# Fitting a minibinder to a DNA repair methyltransferase

The surface covered by this 68-residue minibinder had two parts. One was a short helix and the loop leading into it, with exposed proline, phenylalanine and leucine side chains. The other was a neighboring helix and glycine-rich loop, bearing a lysine and an arginine. Both belonged to a methylated-DNA--[protein]-cysteine S-methyltransferase from Carnobacteriaceae.

Target sequence: MYYSTIFYRMHTYYIVVSEKGLVSIDISPFYVQLYQAIKCDEKTNIYVQQLMEYFTKKRTVFDVVFDLRGTPFQIEVWKALLSVPFGSTATYTDIACLINKPKSVRAVANAIGKNPILMMIPCHRILGKNGYLGGFRAGISLKIELLEHEKEKYTY

Starting binder: MSARERFRKAYKELKKLVKKTGDELYNLIVKEAEEFLKGLDRGDEDDESSVEFRLDPLEALVENLKKQ

Co-folded model of the target and the binder:
Amino acid sequence: MYYSTIFYRMHTYYIVVSEKGLVSIDISPFYVQLYQAIKCDEKTNIYVQQLMEYFTKKRTVFDVVFDLRGTPFQIEVWKALLSVPFGSTATYTDIACLINKPKSVRAVANAIGKNPILMMIPCHRILGKNGYLGGFRAGISLKIELLEHEKEKYTY
Amino acid sequence: MSARERFRKAYKELKKLVKKTGDELYNLIVKEAEEFLKGLDRGDEDDESSVEFRLDPLEALVENLKKQ
């Protein structure tokens, strides 16, 4: 596996890719170490370019191949997040309904919180009832930053 | 064992294992976990869900280091 880093505002982003596609985007080197990824800007260039375009507001839709690694339920949830476009939000209940498991909201929220691919799988766009922010694995400050970048409203 | 107690246990084990490596990226992960725990202890990091989201990844990393 290969990785690169981008520094944007106050975060270093670690991008990890496999031969199949994008494995993770995180502000921690956790996945770099988990997969023993080797730094290689050439193997990561297309993902890095799209992230920079997102940060500079030149891109709102990502065009990448994912290599999703998780349980079948987690992967189902993460794919459902892709239906929430830039500049929009949805609730945890909305996602549970979308996958036809409306009684599984807590399990859905747990899977959303374990999303390995920040921004491109848009877990930051998922809010609780009445715009409550809920949790965010990379920290609430980053969730706020991403929502403000996309100019969405939220509740603390 | 609570999620907070499991996280603290995993953090302590990771810190011990990482001392042997001297690896810069592992040291960053240890520092990140330490700062998160300090926030939990002060009440700044308040959500049990936030602990749960970080716990499995941390424990997985500990297990991987034990196999090296």

The binder's second helix lay along target residues Ser28 to Gln33, while its third reached from target Phe30 and Leu34 across to Lys114 and Arg137. A script chose mutations in the binder, and each candidate was built on the running best and compared with it. No affinity was measured: every structure and outcome here is a computed prediction.

## Candidate 1: Asp46 and Asn64

The first candidate had asparagine in place of Asp46, which made no lasting target contact, and lysine in place of Asn64, which grazed target Leu34. Computationally, it bound better than the starting design and became the running best.

Lys64 rested against target Leu34 and Gln36, while Asn46 stayed clear. Lysine's longer hydrocarbon stem probably suited the leucine, although removing the charge at 46 may also have helped.

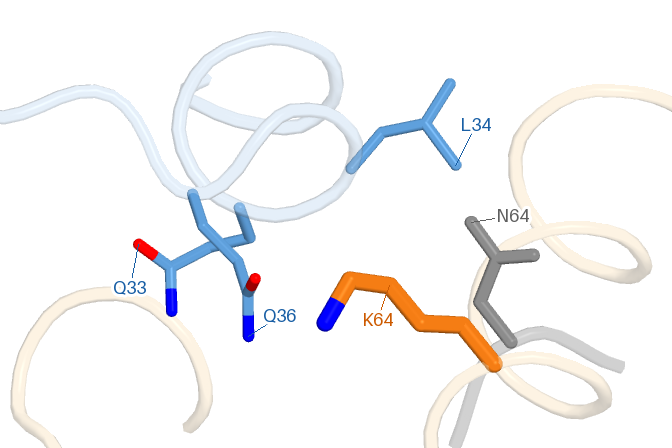
Lysine in place of Asn64 near target Gln33, Leu34 and Gln36, with the old side chain gray, the new one orange and the target blue. These views use one predicted model apiece and draw its polar contacts as dashes; the discussion ignores those that don't recur across predictions.

## Candidate 2: Asn27, Glu32 and Pro57

Glutamate went in place of Asn27, glutamine in place of Glu32 and lysine in place of Pro57. Asn27 had no steady partner, Glu32 hydrogen-bonded to target Ser28, and Pro57 leaned on target Phe30. Binding was expected to stay level, so the running best was kept.

Gln32 added a hydrogen bond to the backbone of target Ile27. Lys57 formed a salt bridge with target Asp26 but approached the like charge of target Arg137, and binder Asp56 lost its salt bridge to target Lys114. Gains and losses may have canceled.

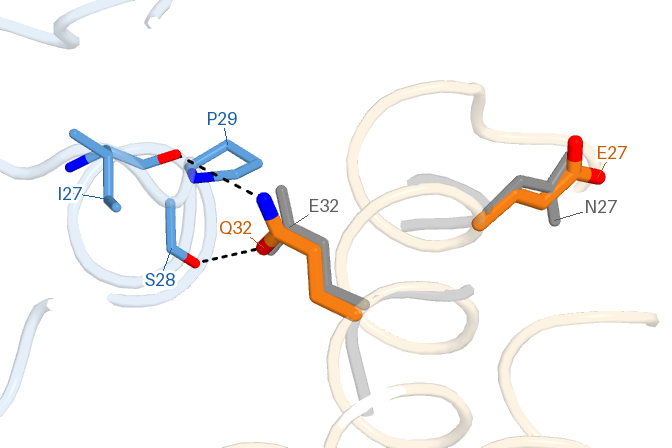
Glutamine in place of Glu32 and glutamate in place of Asn27, with target Ile27, Ser28 and Pro29.

## Candidate 3: Leu28, Asp41 and Phe53

This candidate carried isoleucine in place of Leu28, glutamate in place of Asp41 and isoleucine in place of Phe53. Leu28 had touched target Pro29, Asp41 was out of contact, and Phe53 had covered target Gly113, Gly135 and Arg137. The predicted result was a gain, and all three mutations were carried forward.

Ile28 still met Pro29, and Glu41 remained free. Ile53 exchanged Gly135 for target Lys114. A compact hydrophobic group may have fitted better there, but no mutation was tested alone.

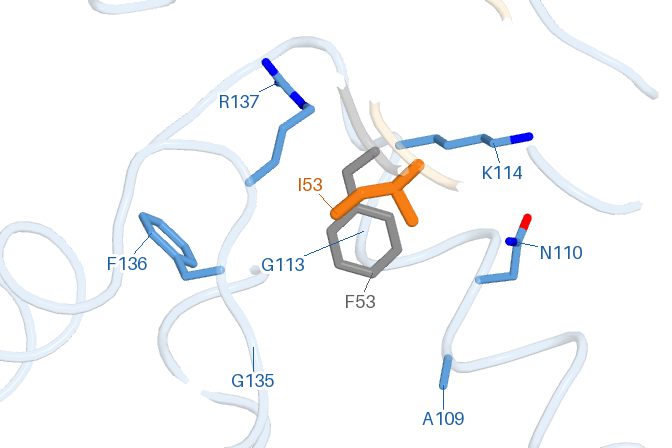
Isoleucine in place of Phe53 among target Gly113, Lys114, Gly135 and Arg137.

## Candidate 4: Ile28 and Glu32

Next came phenylalanine in place of Ile28, which touched target Pro29, and valine in place of Glu32, the partner of target Ser28. This variant was predicted to be a much weaker binder and was dropped.

The complex could not be modeled reliably. Valine's side chain cannot hydrogen-bond, and a ring may have crowded the proline, so either could have been responsible.

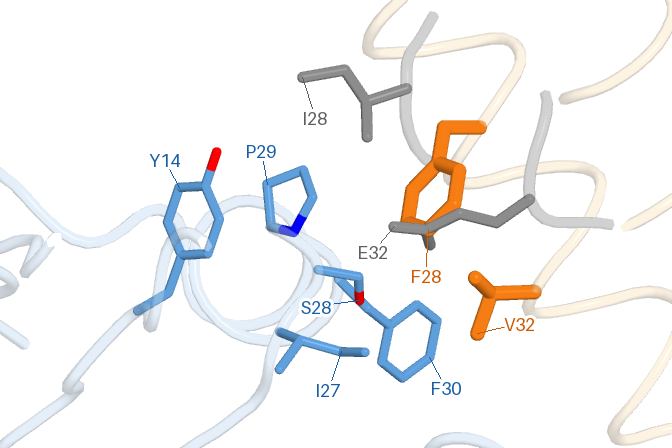
Phenylalanine in place of Ile28 and valine in place of Glu32, near target Ser28 and Pro29.

## Candidate 5: Leu61 and Lys64

Tyrosine went in place of Leu61, which lay against target Phe30, and methionine in place of Lys64, which met target Leu34 and Gln36. The binder was predicted to hold on far more loosely than the running best.

No dependable binding position emerged. Tyrosine may have been too bulky beside Phe30, though the loss of lysine's charged tip could also have mattered.

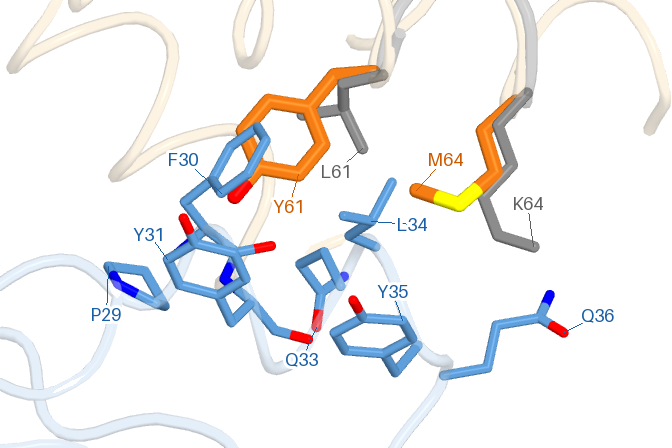
Tyrosine in place of Leu61 and methionine in place of Lys64, overlaid on the earlier pose near target Phe30, Leu34 and Gln36.

## Candidate 6: Lys12

The only mutation was glutamate in place of Lys12, a first-helix residue without a steady target contact. Predicted binding was essentially unaltered, and lysine stayed.

Glu12 also made no contact, which probably explains why reversing the charge mattered so little.

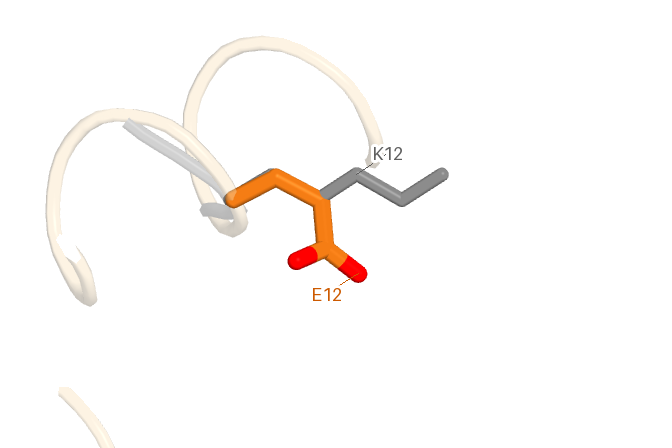
Glutamate in place of Lys12, with no target residue close enough to draw.

## Candidate 7: Leu25, Ile53 and Pro57

Here phenylalanine stood in place of Leu25, glutamine in place of Ile53 and asparagine in place of Pro57. Leu25 had nestled among target Pro29, Val32 and Gln33; Ile53 had met target Gly113, Lys114 and Arg137; Pro57 had touched target Phe30. Computationally, the candidate bound far worse than the running best.

Its placement was uncertain. Enlarging one hydrophobic contact while making two others polar may have disturbed both parts of the interface.

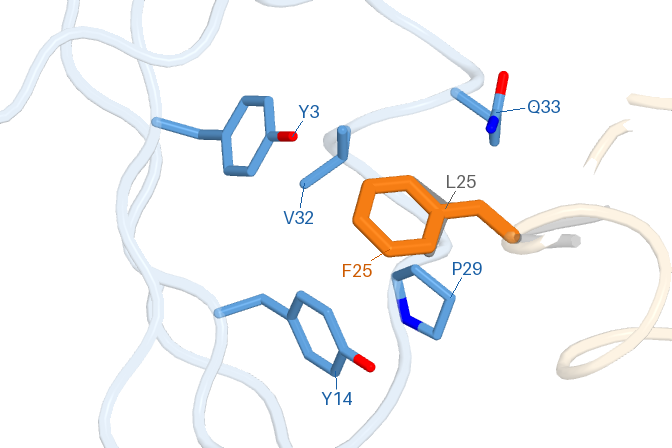
Phenylalanine in place of Leu25 near target Pro29, Val32 and Gln33.

## Candidate 8: Leu25, Glu32 and Asp56

Histidine went in place of Leu25, phenylalanine in place of Glu32 and glutamate in place of Asp56. The old residues had supplied, respectively, packing around target Pro29, a hydrogen bond to target Ser28 and a salt bridge to target Lys114. Binding was expected to decrease sharply.

No trustworthy structure resulted. A polar ring at a greasy contact and a greasy ring at a polar one were plausible mismatches.

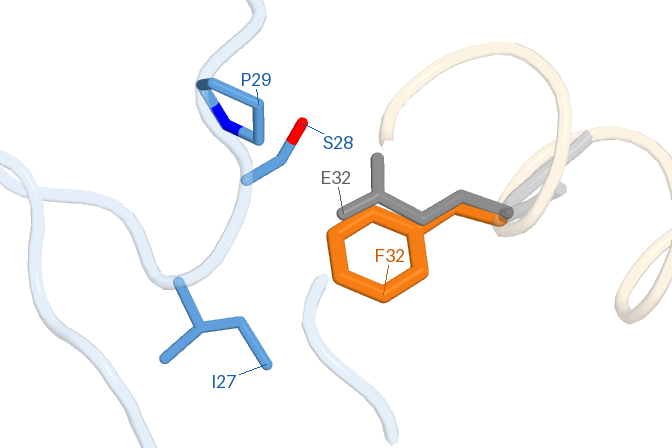
Phenylalanine in place of Glu32, overlaid on the earlier pose beside target Ile27, Ser28 and Pro29.

## Candidate 9: Leu25 and Gln68

This candidate had methionine in place of Leu25, beside target Pro29, Val32 and Gln33, and valine in place of Gln68, which brushed target Gln36. The computed verdict was a large loss.

Met25 kept leucine's partners and also reached target Tyr3 and Tyr14, while Val68 lost touch with the target. These contacts did not explain the drop: touching more residues was no guarantee of a better design.

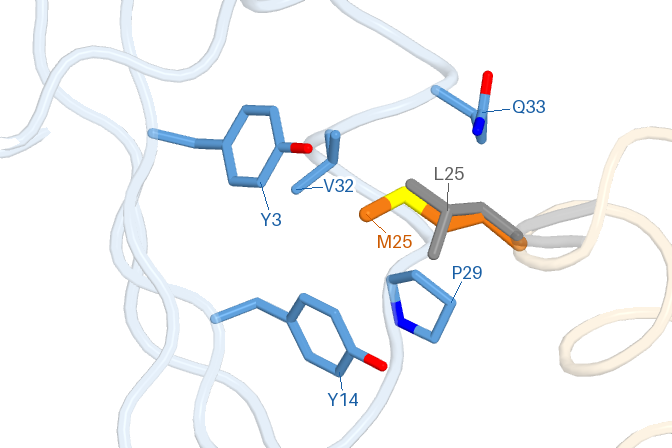
Methionine in place of Leu25 among target Tyr3, Tyr14, Pro29, Val32 and Gln33.

## Candidate 10: Leu25 and Lys64

Phenylalanine in place of Leu25 was paired with methionine in place of Lys64, altering the contacts around target Pro29 and Leu34, respectively. The variant was modeled as a far weaker binder.

Its position on the target was unresolved. Every replacement of Leu25 had accompanied a large loss, suggesting a preference for leucine's shape, but each had come with other mutations.

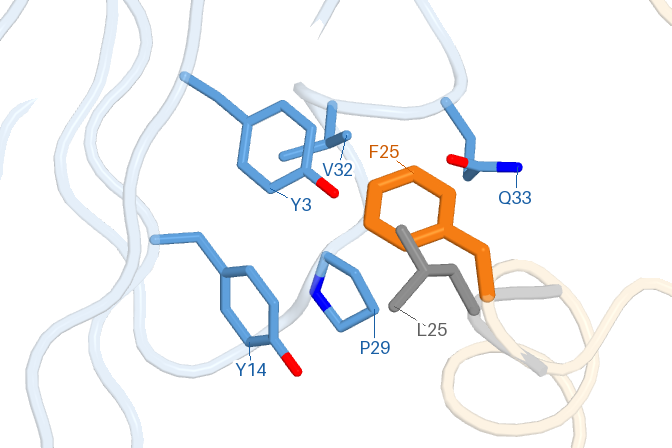
Phenylalanine in place of Leu25, overlaid on the earlier pose near target Pro29, Val32 and Gln33.

## Candidate 11: Arg54

Methionine went in place of Arg54, which lay against target Arg137 and hydrogen-bonded to its backbone. The binder was predicted to grip much more loosely.

No reliable complex was obtained, and this time a single mutation was responsible. Methionine keeps much of arginine's length but cannot donate a side-chain hydrogen bond, so the long, polar reach to the target loop was probably important.

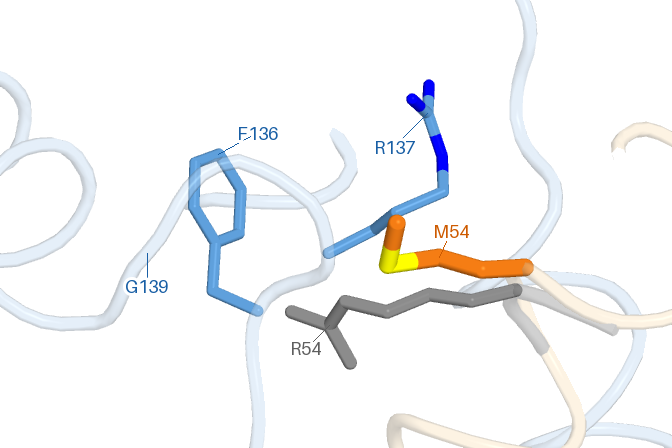
Methionine in place of Arg54, overlaid on the earlier pose near target Phe136, Arg137 and Gly139.

## Candidate 12: Leu61 and Lys64

Tyrosine in place of Leu61, the neighbor of target Phe30, came with arginine in place of Lys64, the neighbor of target Leu34 and Gln36. Predicted binding was greatly reduced.

The binding arrangement was again uncertain. Keeping a positive charge at 64 did not rescue Tyr61, which pointed toward the tyrosine without ruling out a specific need for lysine.

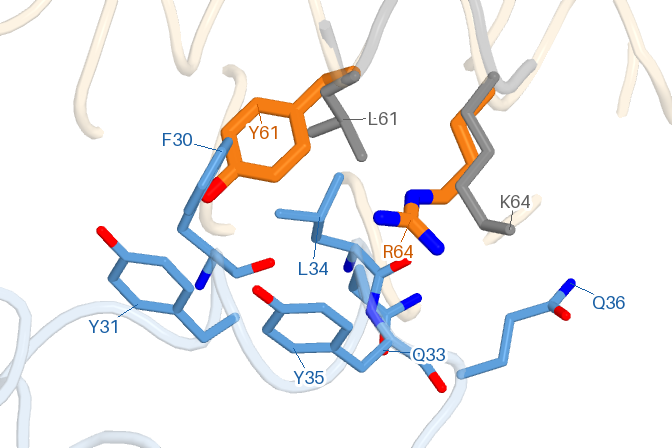
Tyrosine in place of Leu61 and arginine in place of Lys64, overlaid on the earlier pose near target Phe30, Leu34 and Gln36.

## Candidate 13: Tyr26 and Arg54

Lysine went in place of Tyr26, which rested on target Gln33, and threonine in place of Arg54, which bonded to the backbone of target Arg137. Computationally, the candidate compared very unfavorably with the running best.

It could not be placed with confidence. Threonine was probably too short to stand in for arginine, and losing the tyrosine ring may have added to the cost.

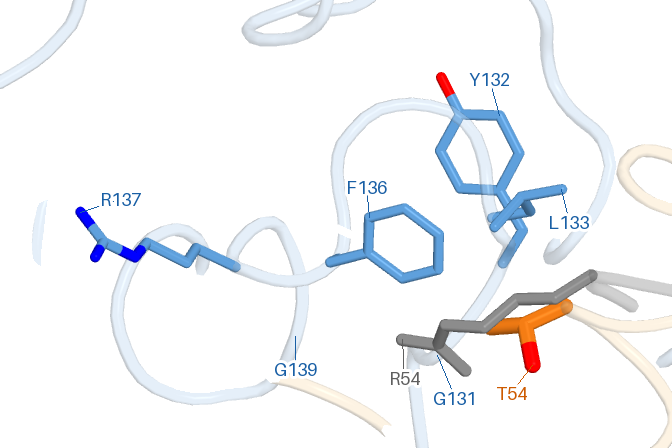
Threonine in place of Arg54 near target Phe136, Arg137 and Gly139.

## Candidate 14: Tyr26 and Glu32

Serine in place of Tyr26 and alanine in place of Glu32 shortened the side chains meeting target Gln33 and Ser28. Binding was expected to fall steeply.

The model gave no dependable contacts. Presumably the small residues left too little packing and hydrogen bonding along the binder's second helix.

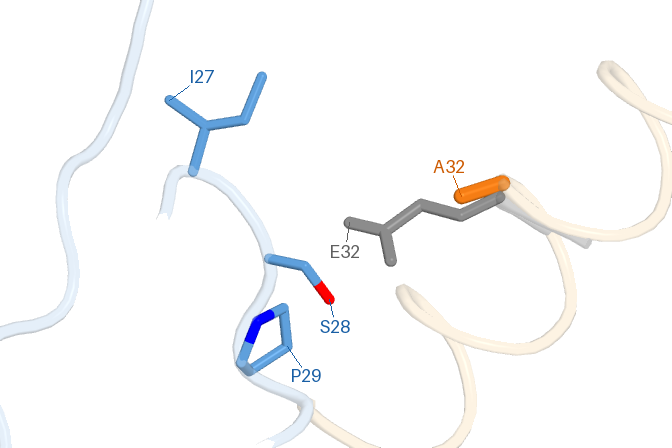
Alanine in place of Glu32, overlaid on the earlier pose beside target Ile27, Ser28 and Pro29.

## Candidate 15: Glu32 and Pro57

Glutamine went in place of both Glu32, bonded to target Ser28, and Pro57, resting on target Phe30. The predicted outcome was a gain, making this the running best.

Gln32 kept the Ser28 bond and added one to the backbone of target Ile27, plausibly because an amide can donate hydrogen bonds where a carboxylate only accepts them. Gln57 still met Phe30, without the charge that candidate 2 had put near target Arg137. Binder Arg54 lost its packing against Arg137, and neither glutamine could be credited alone.

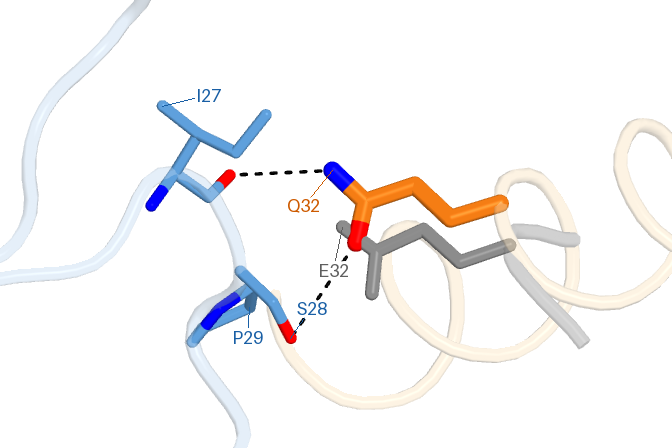
Glutamine in place of Glu32 beside target Ile27, Ser28 and Pro29.

## Candidate 16: Ile28, Glu34 and Arg54

This candidate had valine in place of Ile28, lysine in place of Glu34 and lysine in place of Arg54. Ile28 had touched target Pro29, Glu34 had no steady partner, and Arg54 had bonded to the backbone of target Arg137. It was predicted to be a much weaker binder.

No convincing complex emerged. Positive charge alone may not have been enough at 54, although the other mutations clouded that inference.

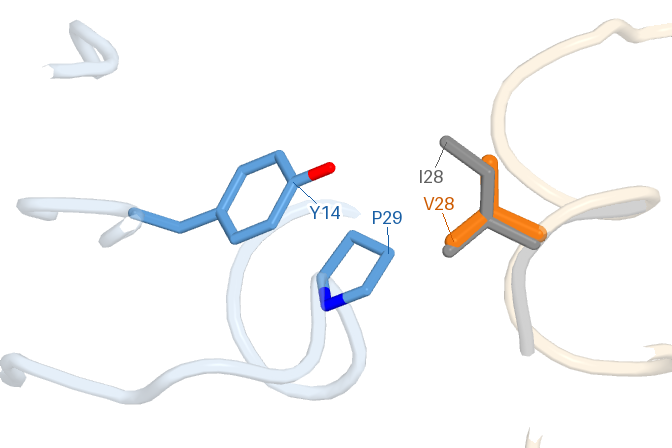
Valine in place of Ile28, overlaid on the earlier pose near target Tyr14 and Pro29.

## Candidate 17: Ser50

Phenylalanine went in place of Ser50, which had no lasting contact with the target. The binder was predicted to hold on more tightly, and the mutation was carried forward.

Phe50 spread over target Gly113, Gly135, Phe136 and Arg137. Glycines leave the backbone exposed, so a flat ring likely filled space that serine had left empty. Binder Asn46 now hydrogen-bonded to the Phe136 backbone and touched target Ile140, though binder Arg54 sat close to the like charge of Arg137.

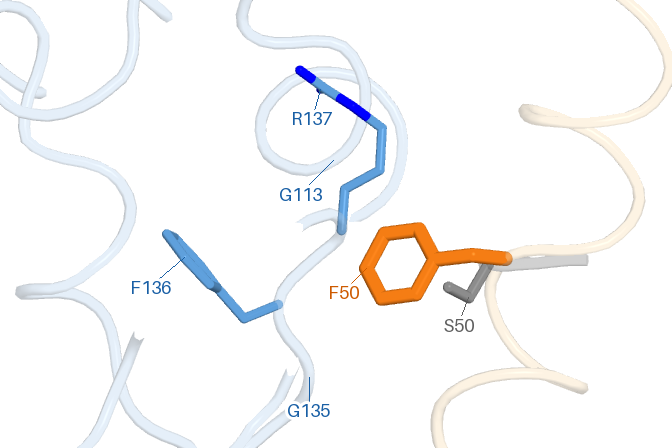
Phenylalanine in place of Ser50 against target Gly113, Gly135, Phe136 and Arg137.

## Candidate 18: Tyr26, Phe50 and Arg54

Methionine went in place of Tyr26, valine in place of Phe50 and asparagine in place of Arg54. Tyr26 had met target Gln33, Phe50 had covered the glycine patch, and Arg54 had engaged target Arg137. Computed binding was strongly reduced.

Met26 still touched Gln33, but Val50 reached only target Gly135 and Phe136, and binder Asn46 lost its contacts. Asn54 kept the backbone bond and removed the like-charge pairing, yet no longer lay against Arg137. Lost coverage seemed to outweigh any electrostatic relief.

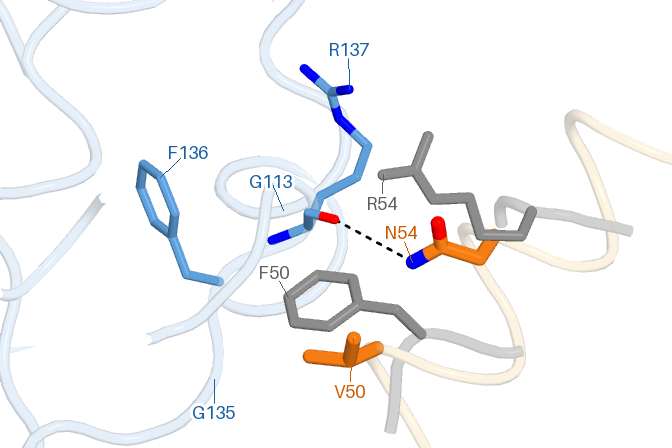
Valine in place of Phe50 and asparagine in place of Arg54, near target Gly113, Gly135, Phe136 and Arg137.

## Candidate 19: Phe7 and Leu14

Tyrosine went in place of Phe7 and phenylalanine in place of Leu14, both first-helix residues without steady target contacts. Computationally, the candidate bound comparably to the running best and was not kept.

Neither new ring reached the target, consistent with the level result, although binder Arg54 lost its packing against target Arg137.

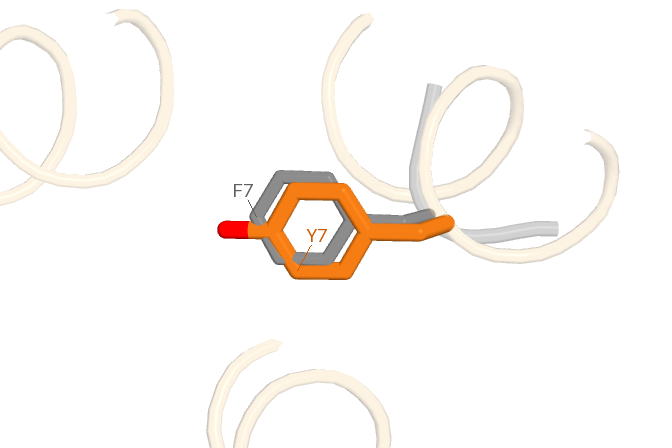
Tyrosine in place of Phe7, with no target residue close enough to draw.

## What this target wants

The best design overall was candidate 17, which also inherited the mutations of candidates 1, 3 and 15. It was predicted to bind far better than the starting design, with a confidently modeled interface.

Final binder: MSARERFRKAYKELKKLVKKTGDELYNIIVKQAEEFLKGLERGDENDESFVEIRLDQLEALVEKLKKQ

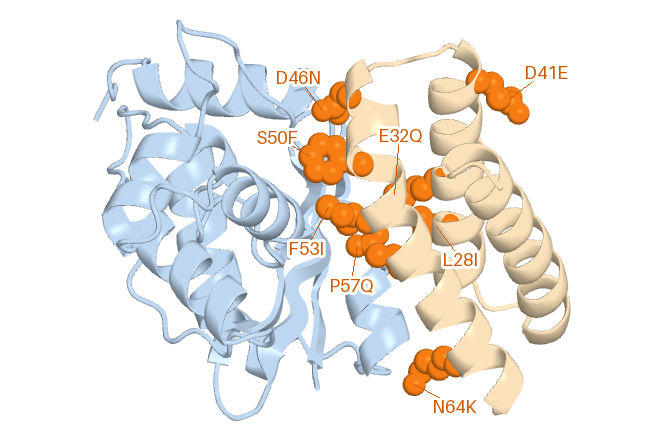
The whole final complex, with the target pale blue, the binder pale orange and side chains that differ from the start as orange spheres.

Around target Pro29, Phe30 and Leu34, the predictions favored medium-sized aliphatic side chains: binder Leu25, Ile28, Ile29 and Leu61. Polar groups edged this patch, with Gln32 bonding to target Ile27 and Ser28, Gln57 beside Phe30, and Lys64 bonding to the Leu34 backbone. Binder Asp23 and Tyr26 met target Gln33. Asp23 and Ile29 were never varied, and the other preferences came from combined mutations.

The clearest evidence lay at the glycine-rich loop, where single mutations favored an aromatic ring at binder position 50 and arginine at 54, even beside the target's own Arg137. Binder Ile53 and Asn46 completed that patch.

The predictions argued against replacing Arg54 and, less directly, against rings at 25, 28 or 61, a nonpolar residue at 32, and shrinking Tyr26 or Phe50. The mutations tried in the first helix made little difference. The favored binder combined snug hydrophobic contacts with polar side chains able to reach the target's exposed backbone.